Editing an antibody against a Pseudomonas Tox-REase-7 protein

A valine on one helix of the target, a Tox-REase-7 domain-containing protein from Pseudomonas, sits among aromatic rings from both chains of the starting antibody Fv. Acidic residues line the same helix, and an arginine follows in the next loop.

Target sequence: MKFDGIEDINGITLIDRKTALTTFDKQIQSVQRVSAALKQNPGVKAVFEFPNQKAADRATDILVEQNIRNISVRVAP

Starting Fv: VH: EVKLVESGGGLVQPGGSLKLSCATSGFTFSDYNMYWVRQNSEKRLEWVAFILDSNRRPFYADIVKGRFTISRDNAKNTLYLQMSRLKSEDTAMYYCTRMVEVYDGDQGQPNAIGDWGQGTLVTVSA VL: DIQMTQTTSSLSASLGDRVTISCRASQDISNELNWYQQKPDGTVKLLIFYTSNLESGVPSRFSGSGSGTDYSLTISNLEQEDIATYFCQQNYRYFVTFGGGTKLEIL

A model of the two together, with the target as the first chain:
Amino acid sequence: MKFDGIEDINGITLIDRKTALTTFDKQIQSVQRVSAALKQNPGVKAVFEFPNQKAADRATDILVEQNIRNISVRVAP
Amino acid sequence: EVKLVESGGGLVQPGGSLKLSCATSGFTFSDYNMYWVRQNSEKRLEWVAFILDSNRRPFYADIVKGRFTISRDNAKNTLYLQMSRLKSEDTAMYYCTRMVEVYDGDQGQPNAIGDWGQGTLVTVSA
Amino acid sequence: DIQMTQTTSSLSASLGDRVTISCRASQDISNELNWYQQKPDGTVKLLIFYTSNLESGVPSRFSGSGSGTDYSLTISNLEQEDIATYFCQQNYRYFVTFGGGTKLEIL
Repeated sequence: MKFDGIEDINGITLIDRKTALTTFDKQIQSVQRVSAALKQNPGVKAVFEFPNQKAADRATDILVEQNIRNISVRVAP
Repeated sequence: EVKLVESGGGLVQPGGSLKLSCATSGFTFSDYNMYWVRQNSEKRLEWVAFILDSNRRPFYADIVKGRFTISRDNAKNTLYLQMSRLKSEDTAMYYCTRMVEVYDGDQGQPNAIGDWGQGTLVTVSA
Repeated sequence: DIQMTQTTSSLSASLGDRVTISCRASQDISNELNWYQQKPDGTVKLLIFYTSNLESGVPSRFSGSGSGTDYSLTISNLEQEDIATYFCQQNYRYFVTFGGGTKLEIL
């Protein structure tokens, strides 16, 4: 799993830039593996960045449906 | 000391509207996911709506979707629930709640409803 | 939707007794099970999170156990302040659901 950057504010936050997140099985499995790996490292969180609010909202909906709590979403145009 | 204080409950006729507020203090409001949970006359608890701290994305139980709107004003440390087209089955005590991460050292950071307000009563009666 | 069932709605016991309150989930919830206490005045607080972890300030006479679909809350050495209704709640999904509650009365 590769990340585009790291932020070090009260711990480690891994940054991954995405165009979109979808419900395609392979992509969901990849995100679930990221979440599981983060659980093994309790000081580490991840942020997925999207180009616009619509993509971020869609991604947030998918993360909530999959019950993924250790990956957050932000807009980065 | 964490405080969650609901207000805005009352008696309303079916089809009516009501806006609930939850004034919060004692924590950094913008860091937490917030839920509205209600308890009906049979004492059953059910989630109504929640709003995330990140992205401020709201989510609704199917039975209120399209009728209720959850929102937050982080500058005022206040959570809201706008209720419209109220039905008799919406009669309940409405609790403002804060979801917290709890830490056990071995299981990561499981979540729980760590704080509950005192509730505000909504009665929908003809 | 994950249904949570507490088949015992009311339970009577004596001071000093041990009681066990059961909670069953409609599917495996991987120990993501919390317990809440609602006092007669309506105040609600967290007792136990993730099946068996006591929240800060909760007396050690409270304990939780279970796995899969079957969970329980045990209160030993009952005291007068334990008069309350006890709710289980799954946190396996963001869409949390609660058991119907078990009201404990002390004779």

Every structure and outcome here is a computer prediction, untested by experiment. H: and L: mark the antibody's heavy and light chains, each numbered sequentially, while unprefixed residues, such as that valine, V64, belong to the target. Each variant is made from and compared with the template, the best design so far.

1. What does F to W at position H:59 do? It gives a predicted loss. In CDR-H2, H:F59 rests against D61 and V64, whereas the tryptophan variant cannot be placed reliably. The larger ring may fit poorly against the helix.

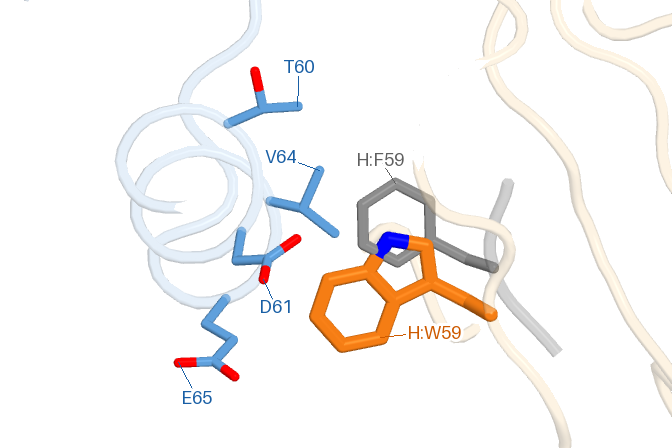
F to W at position H:59 beside T60, D61, V64 and E65, with the old side chain gray, the new one orange and target residues blue. The close-ups each come from a single predicted structure, whose polar contacts are dashed; the text follows the consensus of the predictions, so the two can differ.

2. How does L to G at position H:52 fare? The predicted loss is large. This CDR-H2 leucine only grazes T60 and V64, yet without it the binding arrangement becomes uncertain. Those contacts explain little, though glycine may loosen the loop.

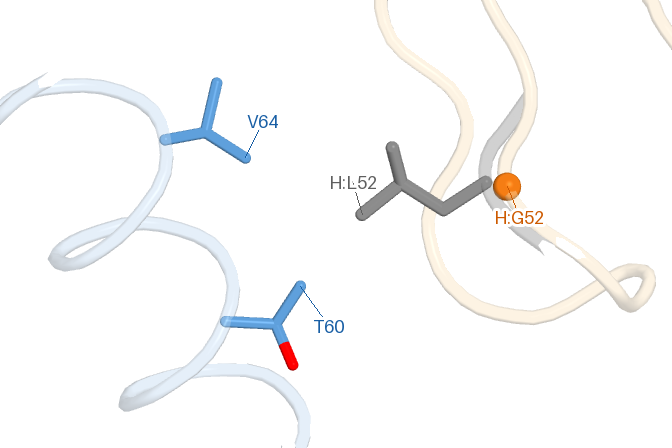
L to G at position H:52, overlaid on the earlier pose near T60 and V64.

3. What about F to I at position H:59? A large predicted loss follows. The ring that meets D61 and V64 is gone, and no dependable pose emerges. Since tryptophan also loses, phenylalanine's size and flat shape probably matter beyond hydrophobicity alone.

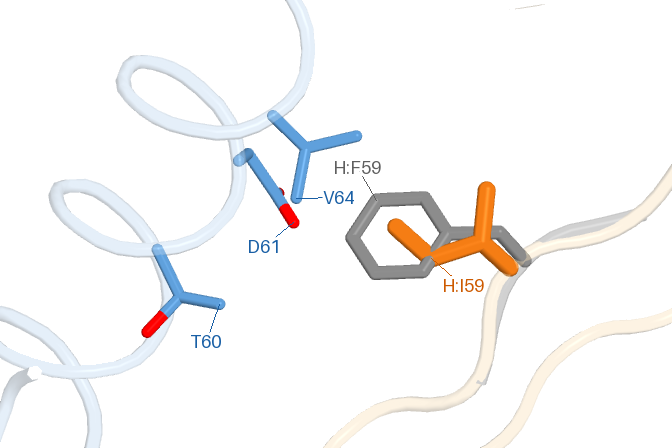
F to I at position H:59, overlaid on the earlier pose near T60, D61 and V64.

4. What comes of Q to E at position H:107? This is a predicted gain, and the variant becomes the template. Neither side chain at this CDR-H3 position steadily touches the target, and H:N55 loses hydrogen bonds to Q53 and D57. The contacts leave the gain unexplained.

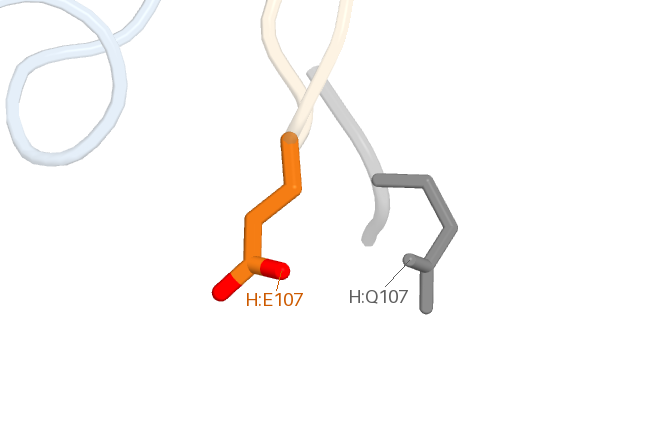
Q to E at position H:107, with no target residue near enough to draw.

5. How does F to N at position L:95 turn out? It brings a large predicted loss. L:F95, in CDR-L3, lies against V64 and E65, while the variant has no trustworthy placement. A small polar amide probably cannot cover the valine as the ring does.

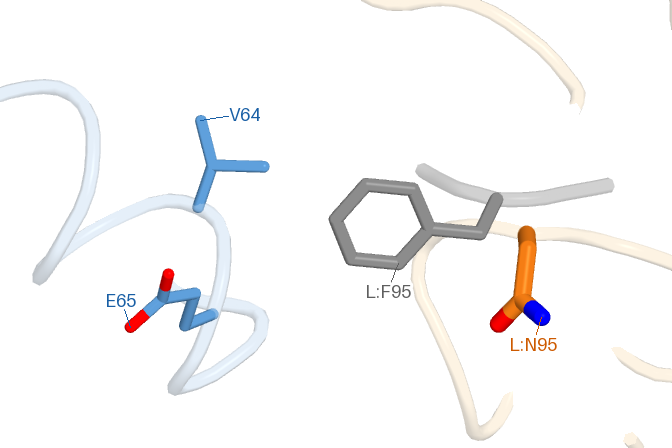
F to N at position L:95 beside V64 and E65.

6. What happens with S to Y at position H:54? The edit earns a predicted gain and joins the template. The CDR-H2 serine merely brushes S72, but tyrosine settles against S72 and V73. Its long, flat side chain seems suited to reaching this strand.

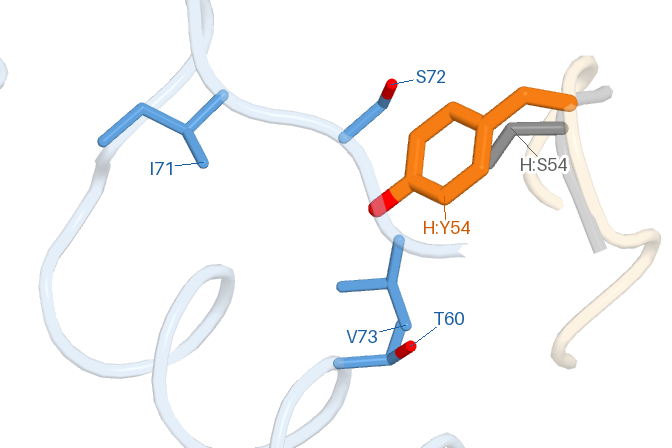
S to Y at position H:54 beside T60, I71, S72 and V73.

7. And N to W at position L:91? The result is a large predicted loss. The backbone of L:N91, in CDR-L3, hydrogen-bonds to R69, and the variant's pose is uncertain. Tryptophan's bulk may push that backbone out of position.

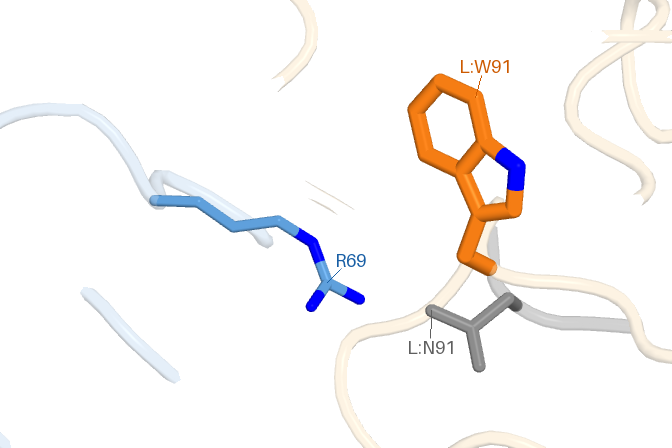
N to W at position L:91 beside R69.

8. What does Y to F at position L:94 change? The prediction is about level, so the template stays. This CDR-L3 tyrosine packs against V64, N67 and R69, and hydrogen-bonds to the I68 backbone and, through its own backbone, to N67. Phenylalanine loses those bonds but extends the packing to I68. Meanwhile H:Y54 reaches T60 and H:N55 regains its bonds to Q53 and D57, which may compensate.

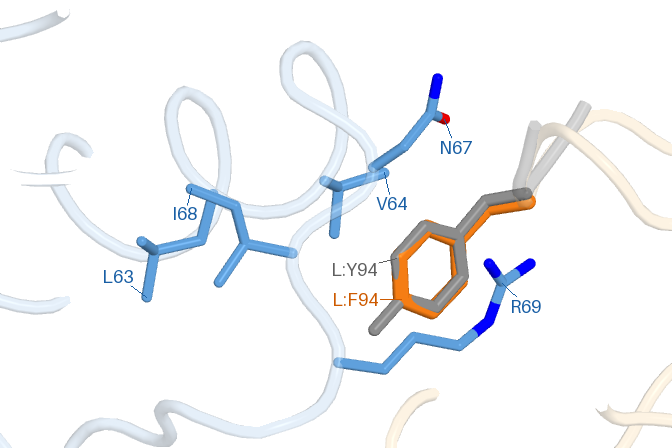
Y to F at position L:94 beside V64, N67, I68 and R69.

9. What if N to D at position H:111 accompanies N to M at position L:91? Together they give a large predicted loss. In the template, H:N111 of CDR-H3 skims R69 while the L:N91 backbone bonds to it. The variant cannot be positioned with confidence, and this pairing does not separate the edits' effects.

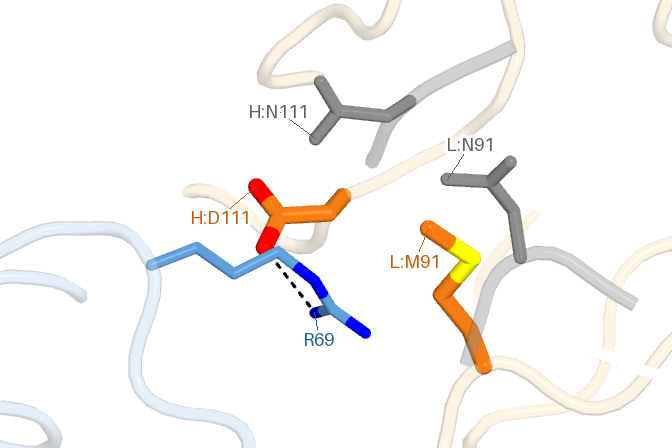
N to D at position H:111 and N to M at position L:91 beside R69.

10. How does N to D at position H:111 do alone? It too gives a large predicted loss. Aspartate turns a faint contact with R69 into a salt bridge, while L:Y94 loses its bond to the I68 backbone. Stripping water from the charge, or disturbing the loop, may cost more than the bridge returns. The effect of methionine at L:91 remains unknown.

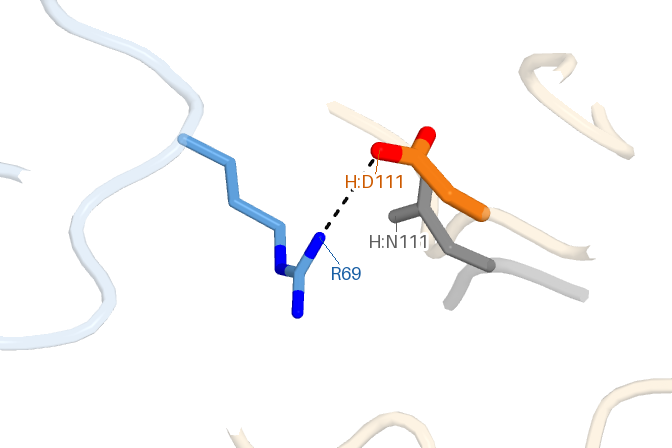
N to D at position H:111 beside R69.

11. What follows from Y to R at position H:54 with Y to L at position L:94? The pair produces a large predicted loss. One tyrosine covers S72 and V73, the other spans V64 and the loop from N67 to R69, and replacing both leaves no reliable pose. Either edit could be responsible.

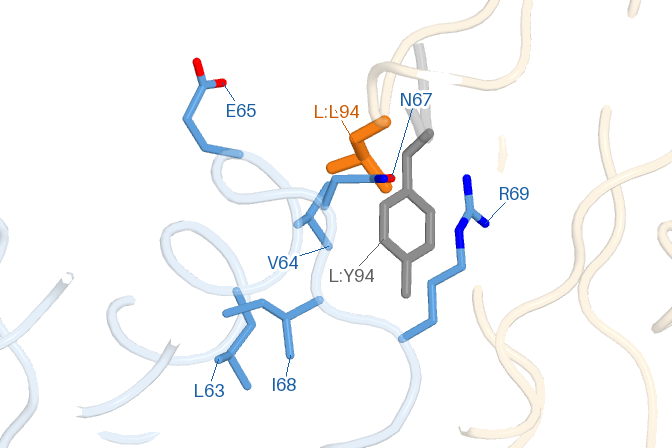
Y to L at position L:94, overlaid on the earlier pose near V64, N67, I68 and R69.

12. What about P to V at position H:110 with Y to T at position L:94? A predicted gain carries both into the template. In CDR-H3, H:V110 lightly touches K39, where proline has no steady contact. L:T94 gives up tyrosine's contacts with I68 and R69, keeps the V64 packing and backbone bond to N67, and adds hydrogen bonds to N67 and the V64 backbone. Elsewhere, H:E107 now packs and forms a salt bridge with K39, and the H:D106 backbone bonds to Q40. The H:E101 bridge to K45 and the L:Y92 backbone bond to N67 disappear. Both loops seem to resettle, and neither edit can take sole credit.

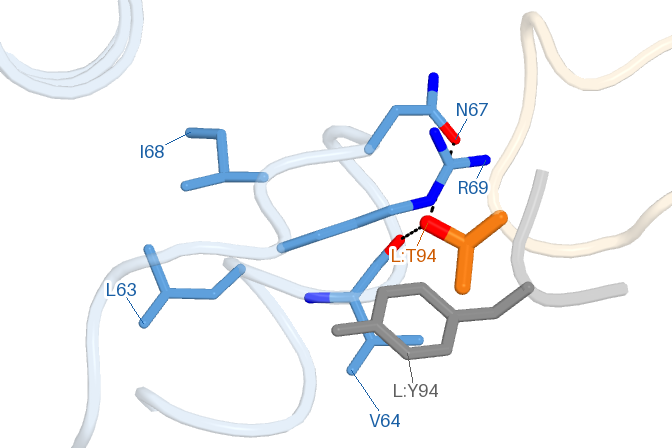
Y to T at position L:94 beside V64, N67, I68 and R69.

13. How do E to Y at position H:107 and Y to P at position L:92 fare together? They bring a large predicted loss. H:Y107 still meets K39 and Q40, but a hydrogen bond replaces the K39 salt bridge. L:P92 bonds to N67 through its backbone, where tyrosine only grazes N67 and R69. Nearby contacts shift, with the L:N91 backbone switching from R69 to N67. The missing charge or the rearranged CDR-L3 could be the cause.

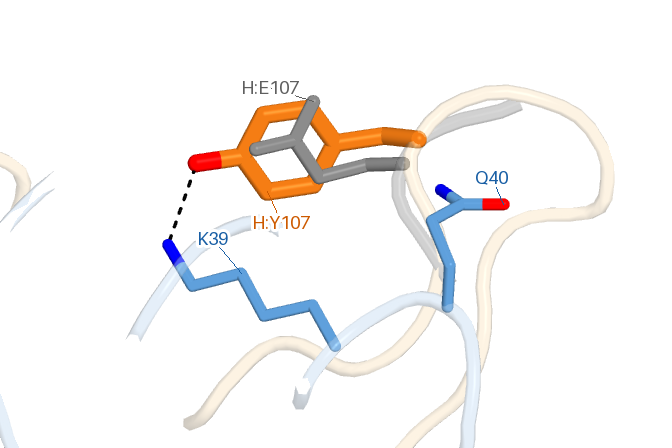
E to Y at position H:107 beside K39 and Q40.

14. What does R to M at position H:57 do? The outcome is a large predicted loss. In CDR-H2, H:R57 lies along D57 and T60 and forms salt bridges with D57 and D61. Methionine, long but uncharged, yields no convincing pose, suggesting that this acidic patch favors a positive partner.

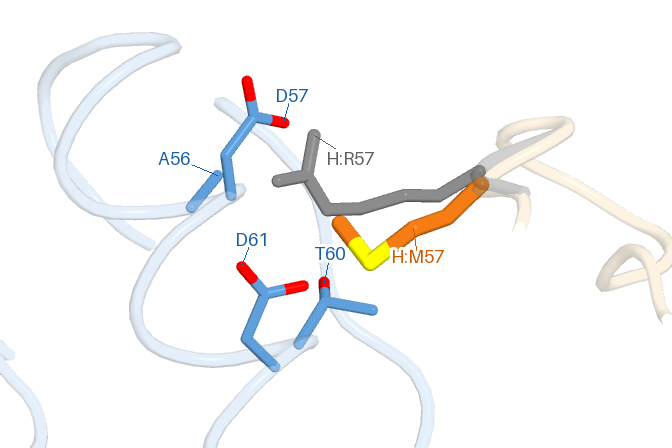
R to M at position H:57, overlaid on the earlier pose near D57, T60 and D61.

15. And Q to V at position H:109? The prediction is essentially unchanged, and the template keeps glutamine. Both residues pack against P42 and make a backbone-to-backbone hydrogen bond with K39, which may explain the tolerance at this CDR-H3 position.

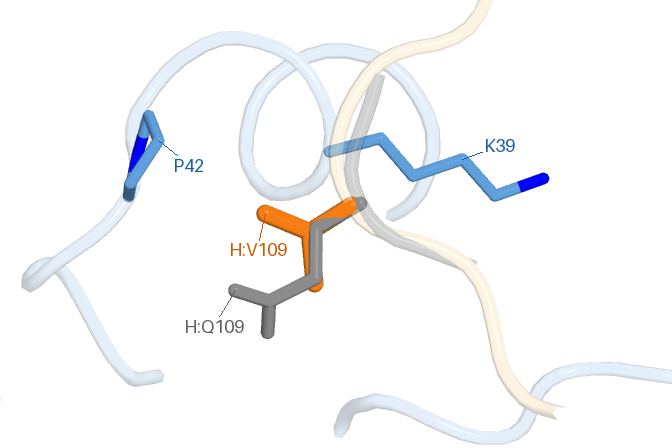
Q to V at position H:109 beside K39 and P42.

16. How does R to F at position H:57 turn out? It causes a large predicted loss. Phenylalanine cannot reproduce the bridges to D57 and D61, and the complex becomes uncertain. As with methionine, hydrophobic bulk appears to be no substitute for charge.

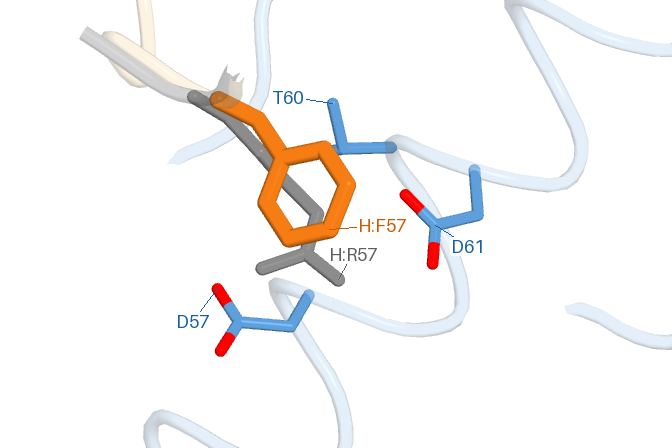
R to F at position H:57, overlaid on the earlier pose near D57, T60 and D61.

17. What comes of Y to E at position H:54 with E to K at position H:107? The combination is a predicted loss. H:E54 trades the packing against S72 and V73 for glancing contacts with them, V47 and R74. H:K107 keeps the backbone bond to Q40 but sets a positive charge beside K39. H:F50 leaves V64, while H:N55 gains a bond to Q53. Poorer packing and repulsion are both plausible causes.

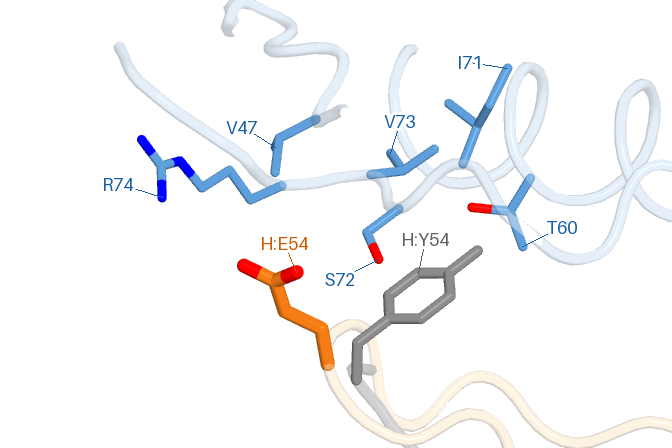
Y to E at position H:54 beside V47, S72, V73 and R74.

18. What happens with Y to I at position H:54? A predicted loss results. Isoleucine meets S72 and R74 instead of S72 and V73, and H:F50 loses its contact with V64. A branched side chain may cover the strand less well than a ring.

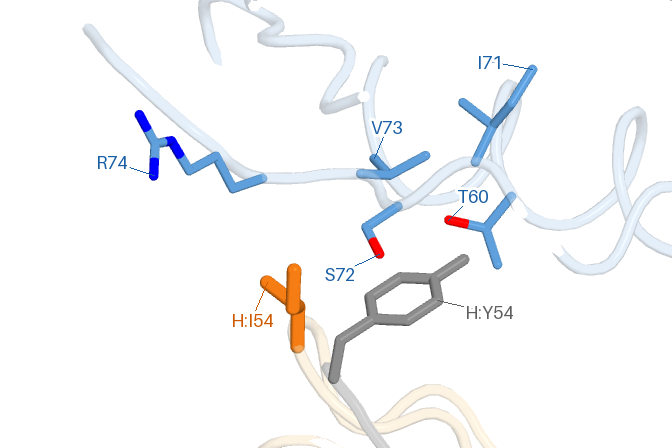
Y to I at position H:54 beside S72, V73 and R74.

The best design is variant 12, a large predicted gain over the start with a confidently modelled interface. It carries S to Y at position H:54, Q to E at position H:107, P to V at position H:110 and Y to T at position L:94.

Final Fv: VH: EVKLVESGGGLVQPGGSLKLSCATSGFTFSDYNMYWVRQNSEKRLEWVAFILDYNRRPFYADIVKGRFTISRDNAKNTLYLQMSRLKSEDTAMYYCTRMVEVYDGDEGQVNAIGDWGQGTLVTVSA VL: DIQMTQTTSSLSASLGDRVTISCRASQDISNELNWYQQKPDGTVKLLIFYTSNLESGVPSRFSGSGSGTDYSLTISNLEQEDIATYFCQQNYRTFVTFGGGTKLEIL

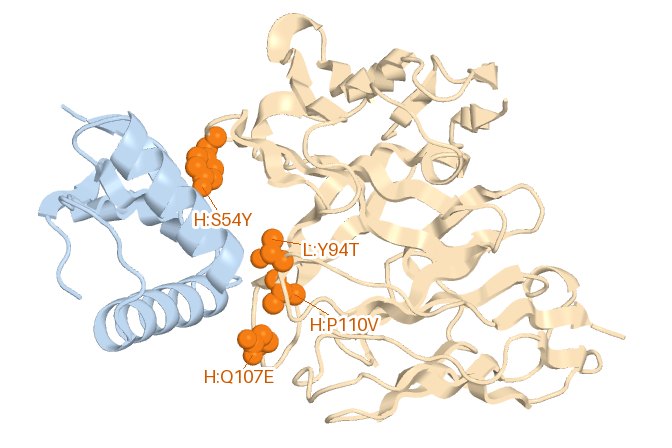
The final complex, with the target pale blue, the binder pale orange and side chains that differ from the start as orange spheres.

The predictions favor a binder that surrounds V64 with phenylalanines at H:50, H:59 and L:95, offers arginine at H:57 to D57 and D61, and lays tyrosine at H:54 against S72 and V73. Glutamate at H:107 suits K39, although its gain precedes that salt bridge. CDR-H3 holds K39 and Q40, and CDR-L3 holds N67 and R69, partly through backbone hydrogen bonds. Position L:94 accepts tyrosine or phenylalanine, with hydrogen-bonding threonine favored alongside valine at H:110, and H:109 tolerates valine.

The predictions argue against making H:57 hydrophobic, resizing the ring at H:59, replacing L:F95 with a small polar residue, or placing glycine at H:52 or tryptophan at L:91. Beside R69, they favor neutral asparagine at H:111 over aspartate, even though aspartate forms a salt bridge.